# Nanobody variants against Chitinophaga GrpE

The target is the GrpE protein from Chitinophaga, or possibly one domain of it.

Target sequence: MDPLLTLHIRIINQVFELDKKTTAKPELLSLQRNIDRIKQHFEEAGYTILNPLGEPYRETRVDYEASITGDMAAEMEIVNVIKPVVYYTEGGQKSILQKGVVIAAAK

Starting nanobody, numbered sequentially along the chain like the target: EVQLVESGGGLVQPGGSLTLSCAASGFTISDSFMAWYRQAPGKKRELVAYIDSDGSTNYMKSVKGRFTISRDNAKNSVYLQMNSLRAEDTAVYYCAAGDYDRVDNYWGQGTLVTVSS

The predicted pose of the binder on its target:
Amino acid sequence: MDPLLTLHIRIINQVFELDKKTTAKPELLSLQRNIDRIKQHFEEAGYTILNPLGEPYRETRVDYEASITGDMAAEMEIVNVIKPVVYYTEGGQKSILQKGVVIAAAK
Amino acid sequence: EVQLVESGGGLVQPGGSLTLSCAASGFTISDSFMAWYRQAPGKKRELVAYIDSDGSTNYMKSVKGRFTISRDNAKNSVYLQMNSLRAEDTAVYYCAAGDYDRVDNYWGQGTLVTVSS
């Protein structure tokens, strides 16, 4: 992978972690504007950052890897996202630069 | 360069206790997702417990109340305290890490826990 793309993914992962931490604490909500603007700059540069938290778990998805916590059930959902899904669009072609790392559990 | 080294496995009787340790090198665990998985012969690997970067923890249903995951950032280590062990807990236990500063996730080589009379 291009070293610059690898660097951008590492920065995106840190921004994702900041987003999680600041969303969890009311006293840090003022930082959300800065975080959103950083995410917007990456989006303008061709990155798509997907947080699948709360979506139904589907074993047919190829854009994340899931670990199951608890018992298997007919309906499963994503209950934690460790790393986001990161896509990159260049010259009209969309590719997965980072598979998400997620935890799924029974609904 | 990144290594996770598990230790503390062994043979124990039902009802006994063991503490598993996972020493990390090549990265700092303080802001990482850390987890314990296990795999019994002929079965799929399953997530036993995890501790996220904010300190929140989660456990599989069959071990909740018996197992405790913890981390010691000063020793760059994560632990699994296993109490009230049962034969069904027999497995190779693996430490795993999701380091936010790296693209890839990491696994240890495993430590065997055998629970039998």

All structures and binding outcomes here are computed predictions, untested by experiment.

## Tyr100Gln/Asp101Tyr

We begin in the nanobody's CDR3. Tyr100 lies against target Glu17 and Ile82, hydrogen-bonding to target Lys20 and the Ile82 backbone. Asp101 holds target Arg10 through a salt bridge and a backbone hydrogen bond.

The mutant underperforms the starting design in silico. It cannot be placed reliably on the target, perhaps because it gives up both a fitted ring and a charge pair.

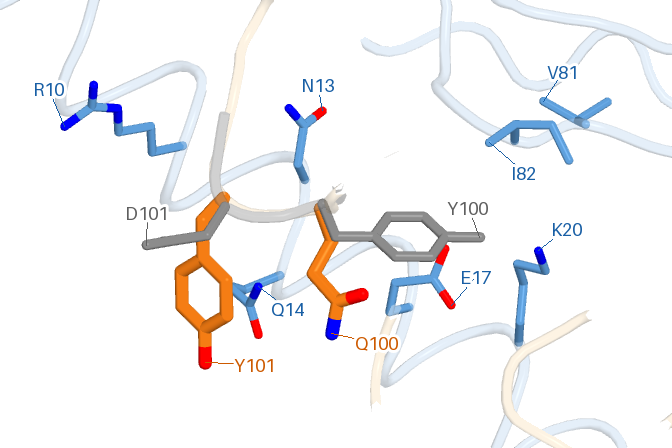
Tyr100Gln/Asp101Tyr near target Arg10, Glu17, Lys20 and Ile82, with old side chains gray, new ones orange and target residues blue. These views use one predicted model apiece and draw its polar contacts as dashes; some don't hold up in repeat predictions, and the text doesn't count them.

## Asp52Ile/Asp101Thr

In CDR2, Asp52 forms a salt bridge with target Lys20 and a hydrogen bond with target Asn80. It changes along with Asp101, the partner of target Arg10.

Predicted affinity falls, so the starting design remains the current lead. No dependable binding mode emerges, plausibly because neutral side chains cannot preserve either salt bridge.

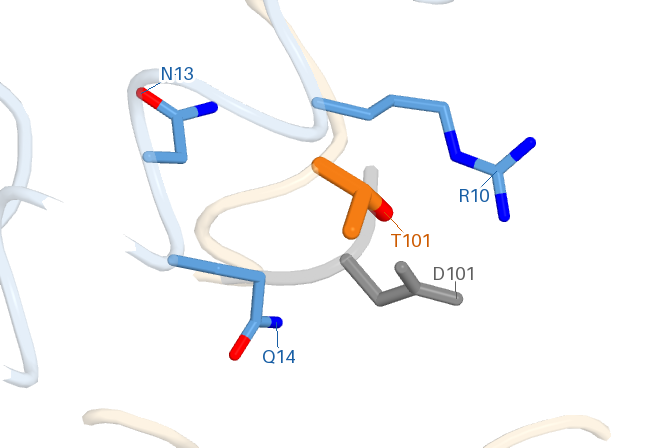
Asp101Thr, laid onto the earlier design's pose, near target Arg10, Asn13 and Gln14.

## Gly98Phe/Arg102Asp

Within CDR3, Gly98 has no steady contact, while Arg102 makes a backbone hydrogen bond to target Lys83.

This pair comes out ahead in the prediction and becomes the current lead. Phe98 rests against target Ile82 and Val101, and Asp102 makes backbone bonds to target Asn13 and Lys83. Binder Lys44 gains a salt bridge to target Glu59, although binder Asp31 and Asp52 lose theirs and binder Leu47 leaves target Ser67. Covering hydrophobic surface may help, as may removing a positive charge near a lysine; we cannot separate the two.

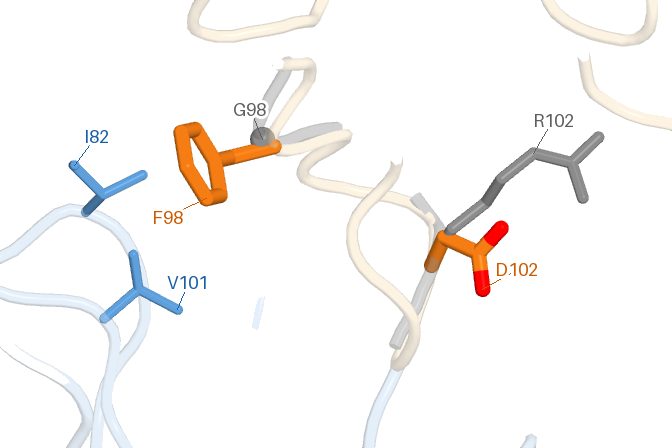
Gly98Phe/Arg102Asp with target Ile82 and Val101.

## Tyr50Asn/Asn105Val

In the current lead, Tyr50 of CDR2 hydrogen-bonds to target Asn80 and leans on target Ile103. Asn105 of CDR3 hydrogen-bonds to target Lys83.

Predicted affinity falls sharply, and the pose is uncertain. Asparagine probably cannot cover what the ring covers, and a valine side chain cannot hydrogen-bond.

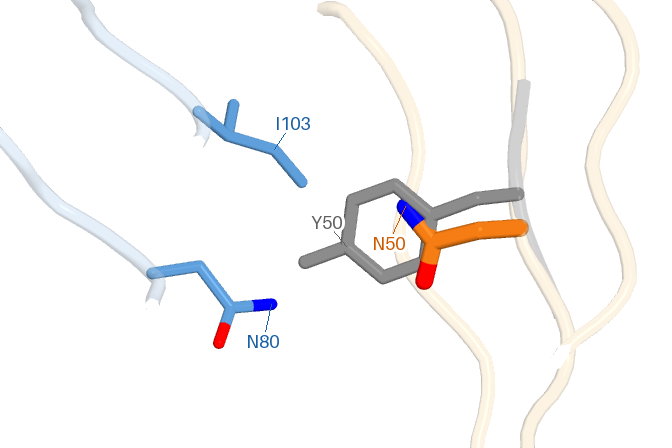
Tyr50Asn beside target Asn80 and Ile103.

## Tyr50Asn/Asn105Arg

Again the ring beside target Asn80 and Ile103 gives way to asparagine, while Asn105, the partner of target Lys83, becomes arginine.

The mutant comes out far behind the current lead in the prediction. With no trustworthy pose, we can only suspect that repulsion from target Lys83 compounds the loss of the ring.

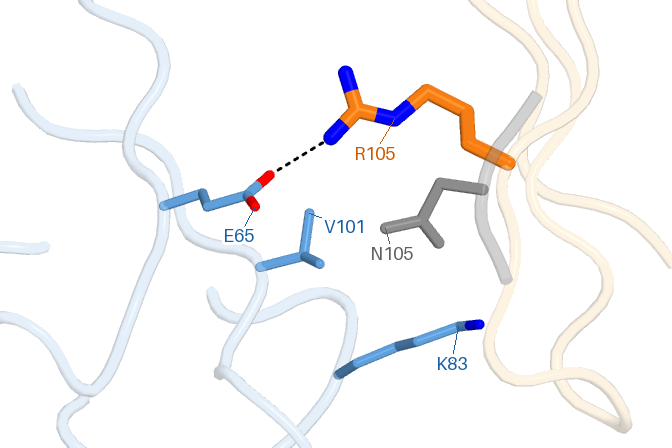
Asn105Arg near target Glu65, Lys83 and Val101.

## Tyr50Glu/Ser53His

Both mutations sit in CDR2, where Tyr50 meets target Asn80 and Ile103, and Ser53 hydrogen-bonds to target Glu17.

In silico, this mutant underperforms by a wide margin. Its placement is unresolved, but a carboxylate would be a poor neighbor for isoleucine, and histidine may crowd the serine's site.

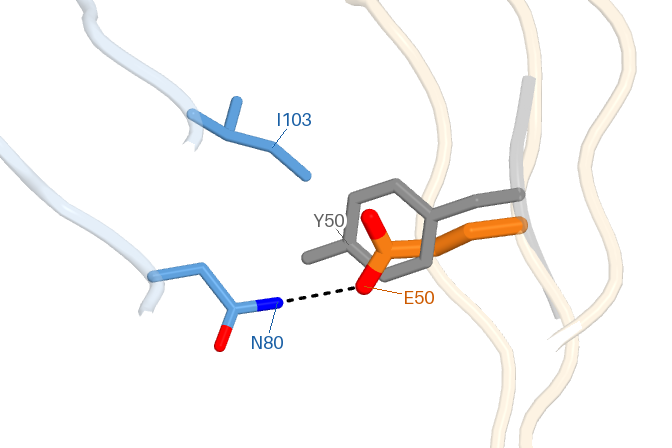
Tyr50Glu beside target Asn80 and Ile103.

## Tyr50Asn/Asp101Ala

Now Tyr50, the neighbor of target Asn80 and Ile103, changes together with Asp101, which pairs with target Arg10.

The prediction puts this mutant behind. Asn50 only grazes target Ile103, and Ala101 hardly reaches target Arg10 and Gln14. Binder Asp102 takes over the salt bridge to Arg10, apparently without making up for the losses.

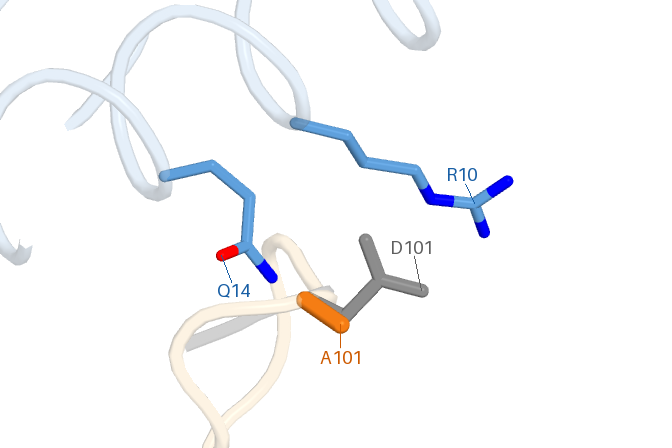
Asp101Ala with target Arg10 and Gln14.

## Phe33Glu/Asp104Ser

Phe33 in CDR1 sits against target Ile82, and Asp104 in CDR3 makes a backbone hydrogen bond to target Lys83.

Here predicted affinity falls. Ser104 keeps the backbone bond, and Glu33 pairs with target Lys20 but lies near negatively charged target Glu17. Binder Tyr50 shifts from target Asn80 and Ile103 onto Ile82, which binder Tyr100 leaves. Repulsion and rearranged rings probably outweigh the new salt bridge.

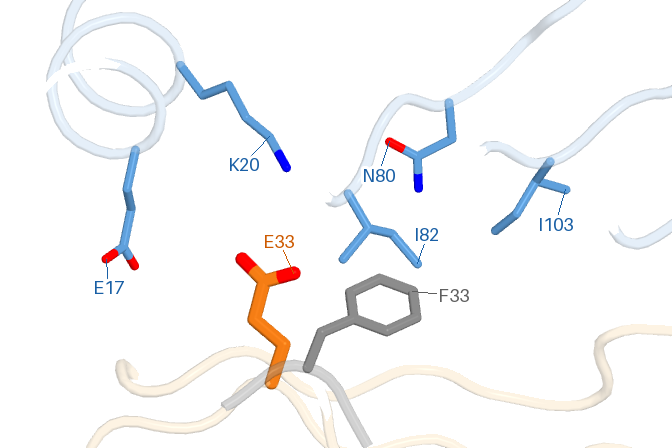
Phe33Glu among target Glu17, Lys20, Asn80, Ile82 and Ile103.

## Asp99Tyr/Val103Phe

Back in CDR3, Asp99 has a backbone hydrogen bond to target Lys83, and Val103 nestles against target Ile9.

The mutant underperforms the current lead in silico. Tyr99 merely brushes target Lys83, yet Phe103 makes a backbone bond to it and spreads across target Met1, Thr6 and Ile9. Binder Asp52 also regains its salt bridge to target Lys20. These contacts do not readily explain the decline.

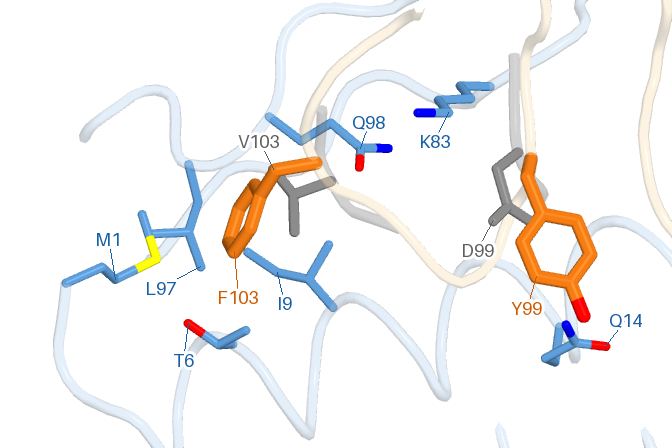
Asp99Tyr/Val103Phe with target Met1, Thr6, Ile9 and Lys83.

## Asp104His/Asn105Asp

These CDR3 neighbors both hydrogen-bond to target Lys83, Asp104 through the backbone.

Predicted affinity is essentially unchanged, and the current lead stays. His104 retains only a glancing contact with that lysine, while Asp105 forms a salt bridge to it. The gain and loss may cancel.

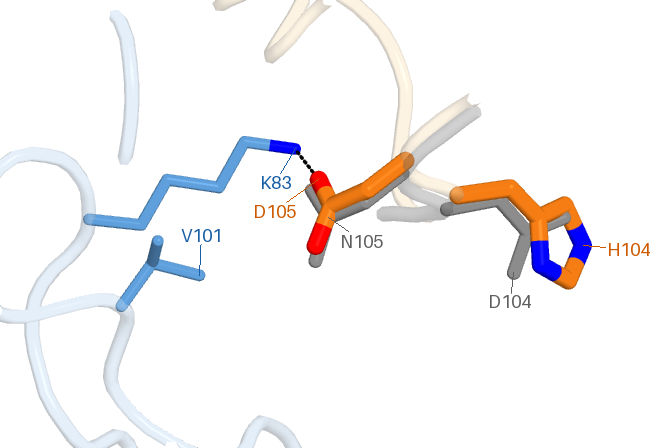
Asp104His/Asn105Asp near target Lys83 and Val101.

## Phe33His/Phe98Val

Phe33 of CDR1 and Phe98 of CDR3 both touch target Ile82, and Phe98 also covers target Val101.

The result is a steep fall in predicted affinity. No convincing complex forms, which suggests that a more polar ring and a shorter side chain together cover this hydrophobic patch poorly.

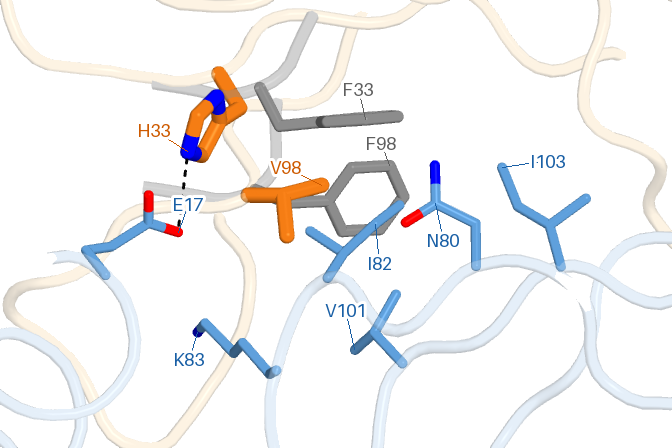
Phe33His/Phe98Val around target Ile82, Val101 and Ile103.

## Phe33Ala/Ser53Glu

Next, Phe33, which contacts target Ile82, changes with Ser53, the hydrogen-bond partner of target Glu17.

This combination comes out behind in the prediction. Ala33 makes no lasting contact, and Glu53 pairs with target Lys21 while approaching the like-charged Glu17. Binder Tyr50 again trades target Asn80 and Ile103 for Ile82, which binder Tyr100 leaves. The missing ring and the repulsion could both contribute.

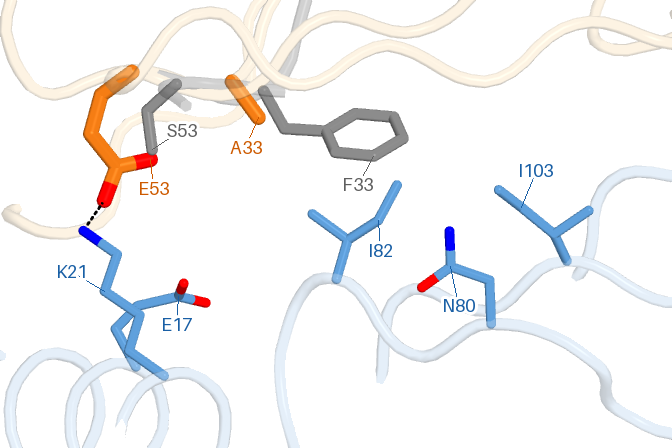
Phe33Ala/Ser53Glu with target Glu17, Lys21 and Ile82.

## Asp52Ser/Asp102Ser

Asp52 in CDR2 only skims target Lys20 in the current lead. Asp102 in CDR3 makes backbone bonds to target Asn13 and Lys83.

Predicted affinity rises, and we carry this mutant forward. Ser52 has no steady partner, and Ser102 keeps the backbone bonds. Binder Leu47 returns to target Ser67 and binder Tyr100 hydrogen-bonds to target Glu17, while binder Lys44 loses target Glu59. Small neutral side chains may let the interface settle, though neither mutation is tested alone.

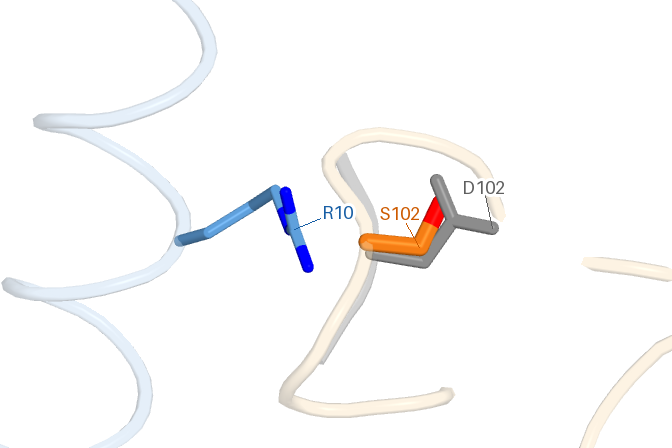
Asp102Ser near target Arg10.

## Tyr100Phe/Val103Tyr

In CDR3, Tyr100 now hydrogen-bonds to target Glu17 and lies against both it and target Ile82. Val103 contacts target Ile9.

The mutant greatly underperforms the current lead in silico. Phe100 still touches Glu17 but loses the hydrogen bond and the Ile82 contact. Tyr103 meets target Met1 and Ile9 and bonds to the backbone of target Leu97. The lost hydroxyl may matter, or a bulky residue at binder position 103 may displace the loop.

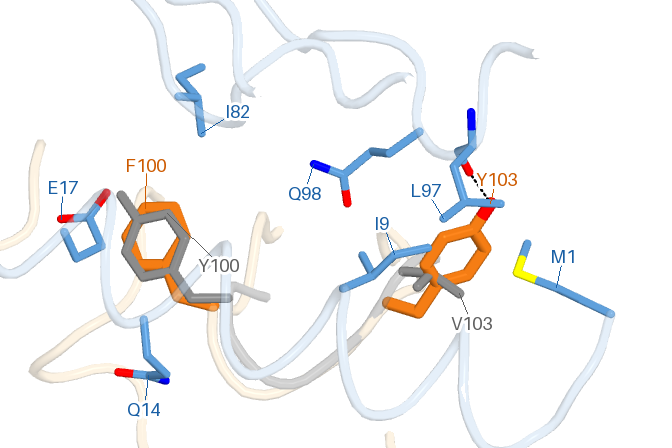
Tyr100Phe/Val103Tyr with target Met1, Ile9, Glu17, Ile82 and Leu97.

## Ser52Asp/Asp99Pro

Ser52 in CDR2, which lacks a stable contact, reverts to aspartate. Asp99 in CDR3, backbone-bonded to target Lys83, becomes proline.

This mutant outperforms the current lead in silico and replaces it. Asp52 lightly touches target Lys20, and Pro99 preserves the backbone bond. Binder Asp31 gains a hydrogen bond to target Gln14 but nears target Glu17. Binder Phe98 leaves target Ile82, and binder Tyr100 loses its hydrogen bond to Glu17. The contacts offer no clear explanation; proline may stiffen the loop in a suitable shape.

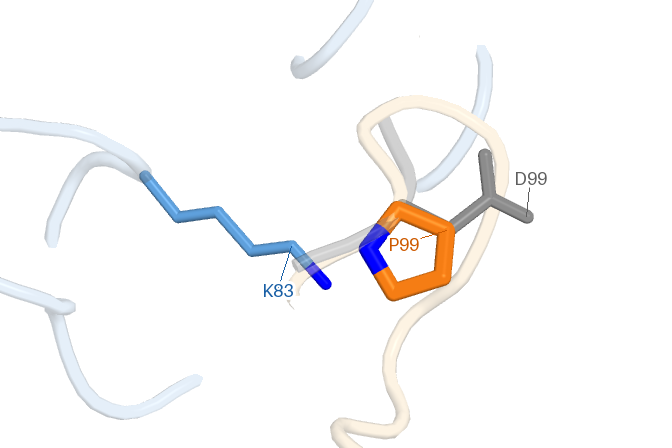
Asp99Pro beside target Lys83.

## Ser53Lys/Pro99Tyr

Ser53 in CDR2 hydrogen-bonds to target Glu17, and Pro99 in CDR3 makes its backbone bond to target Lys83.

Predicted affinity falls, so neither mutation is kept. Lys53 forms a salt bridge with Glu17 but approaches positively charged target Lys21, while Tyr99 keeps the backbone bond. Binder Lys44, Lys61 and Phe98 gain contacts with target Glu59, Asp71 and Ile82, respectively, and binder Asp31 leaves target Gln14 and Glu17. Repulsion between the lysines or a looser loop may outweigh the gains.

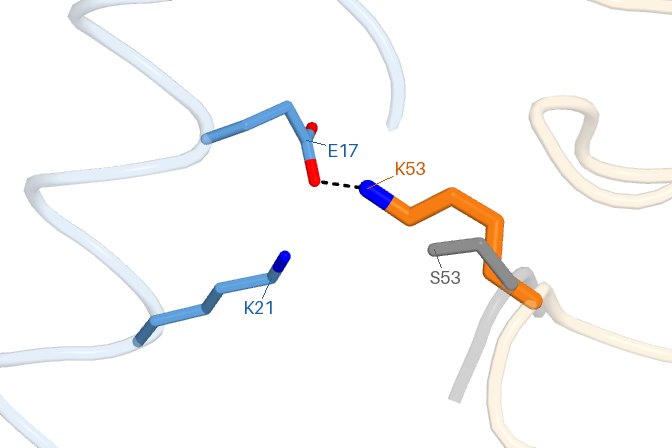
Ser53Lys with target Glu17 and Lys21.

## Gly98Phe/Asp99Pro/Arg102Ser in the whole complex

The best design overall carries these three net mutations and comes out far ahead of the start in the prediction, with a confidently modeled interface.

Final sequence: EVQLVESGGGLVQPGGSLTLSCAASGFTISDSFMAWYRQAPGKKRELVAYIDSDGSTNYMKSVKGRFTISRDNAKNSVYLQMNSLRAEDTAVYYCAAFPYDSVDNYWGQGTLVTVSS

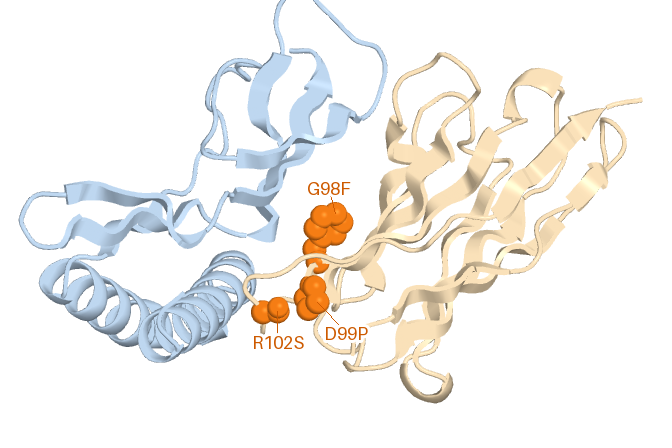
The whole final complex, with the target pale blue, the binder pale orange and side chains that differ from the start as orange spheres.

So what does this target want? The predictions favor aromatic cover for its hydrophobic strand residues: binder Phe33 and Tyr100 on target Ile82, Phe98 on target Val101, and Tyr50 on target Ile103. Framework Tyr37 and Leu47 extend that surface to target Ser67.

They also favor a CDR3 whose backbone bonds to target Asn13 and Lys83, with proline at 99, serine at 102 and a compact valine at 103 against target Ile9. The preferred polar partners are Asp101 for target Arg10, a small Ser53 for target Glu17, and asparagine or perhaps aspartate at 105 for target Lys83.

Because the mutations come in pairs, each preference is an inference. Still, the predictions argue against stripping away the binder's interface rings, placing large aromatics at its positions 99 or 103, or adding charge at 33 or 53. Target Glu17, Lys20 and Lys21 lie so close together that a new salt bridge there can bring repulsion with it.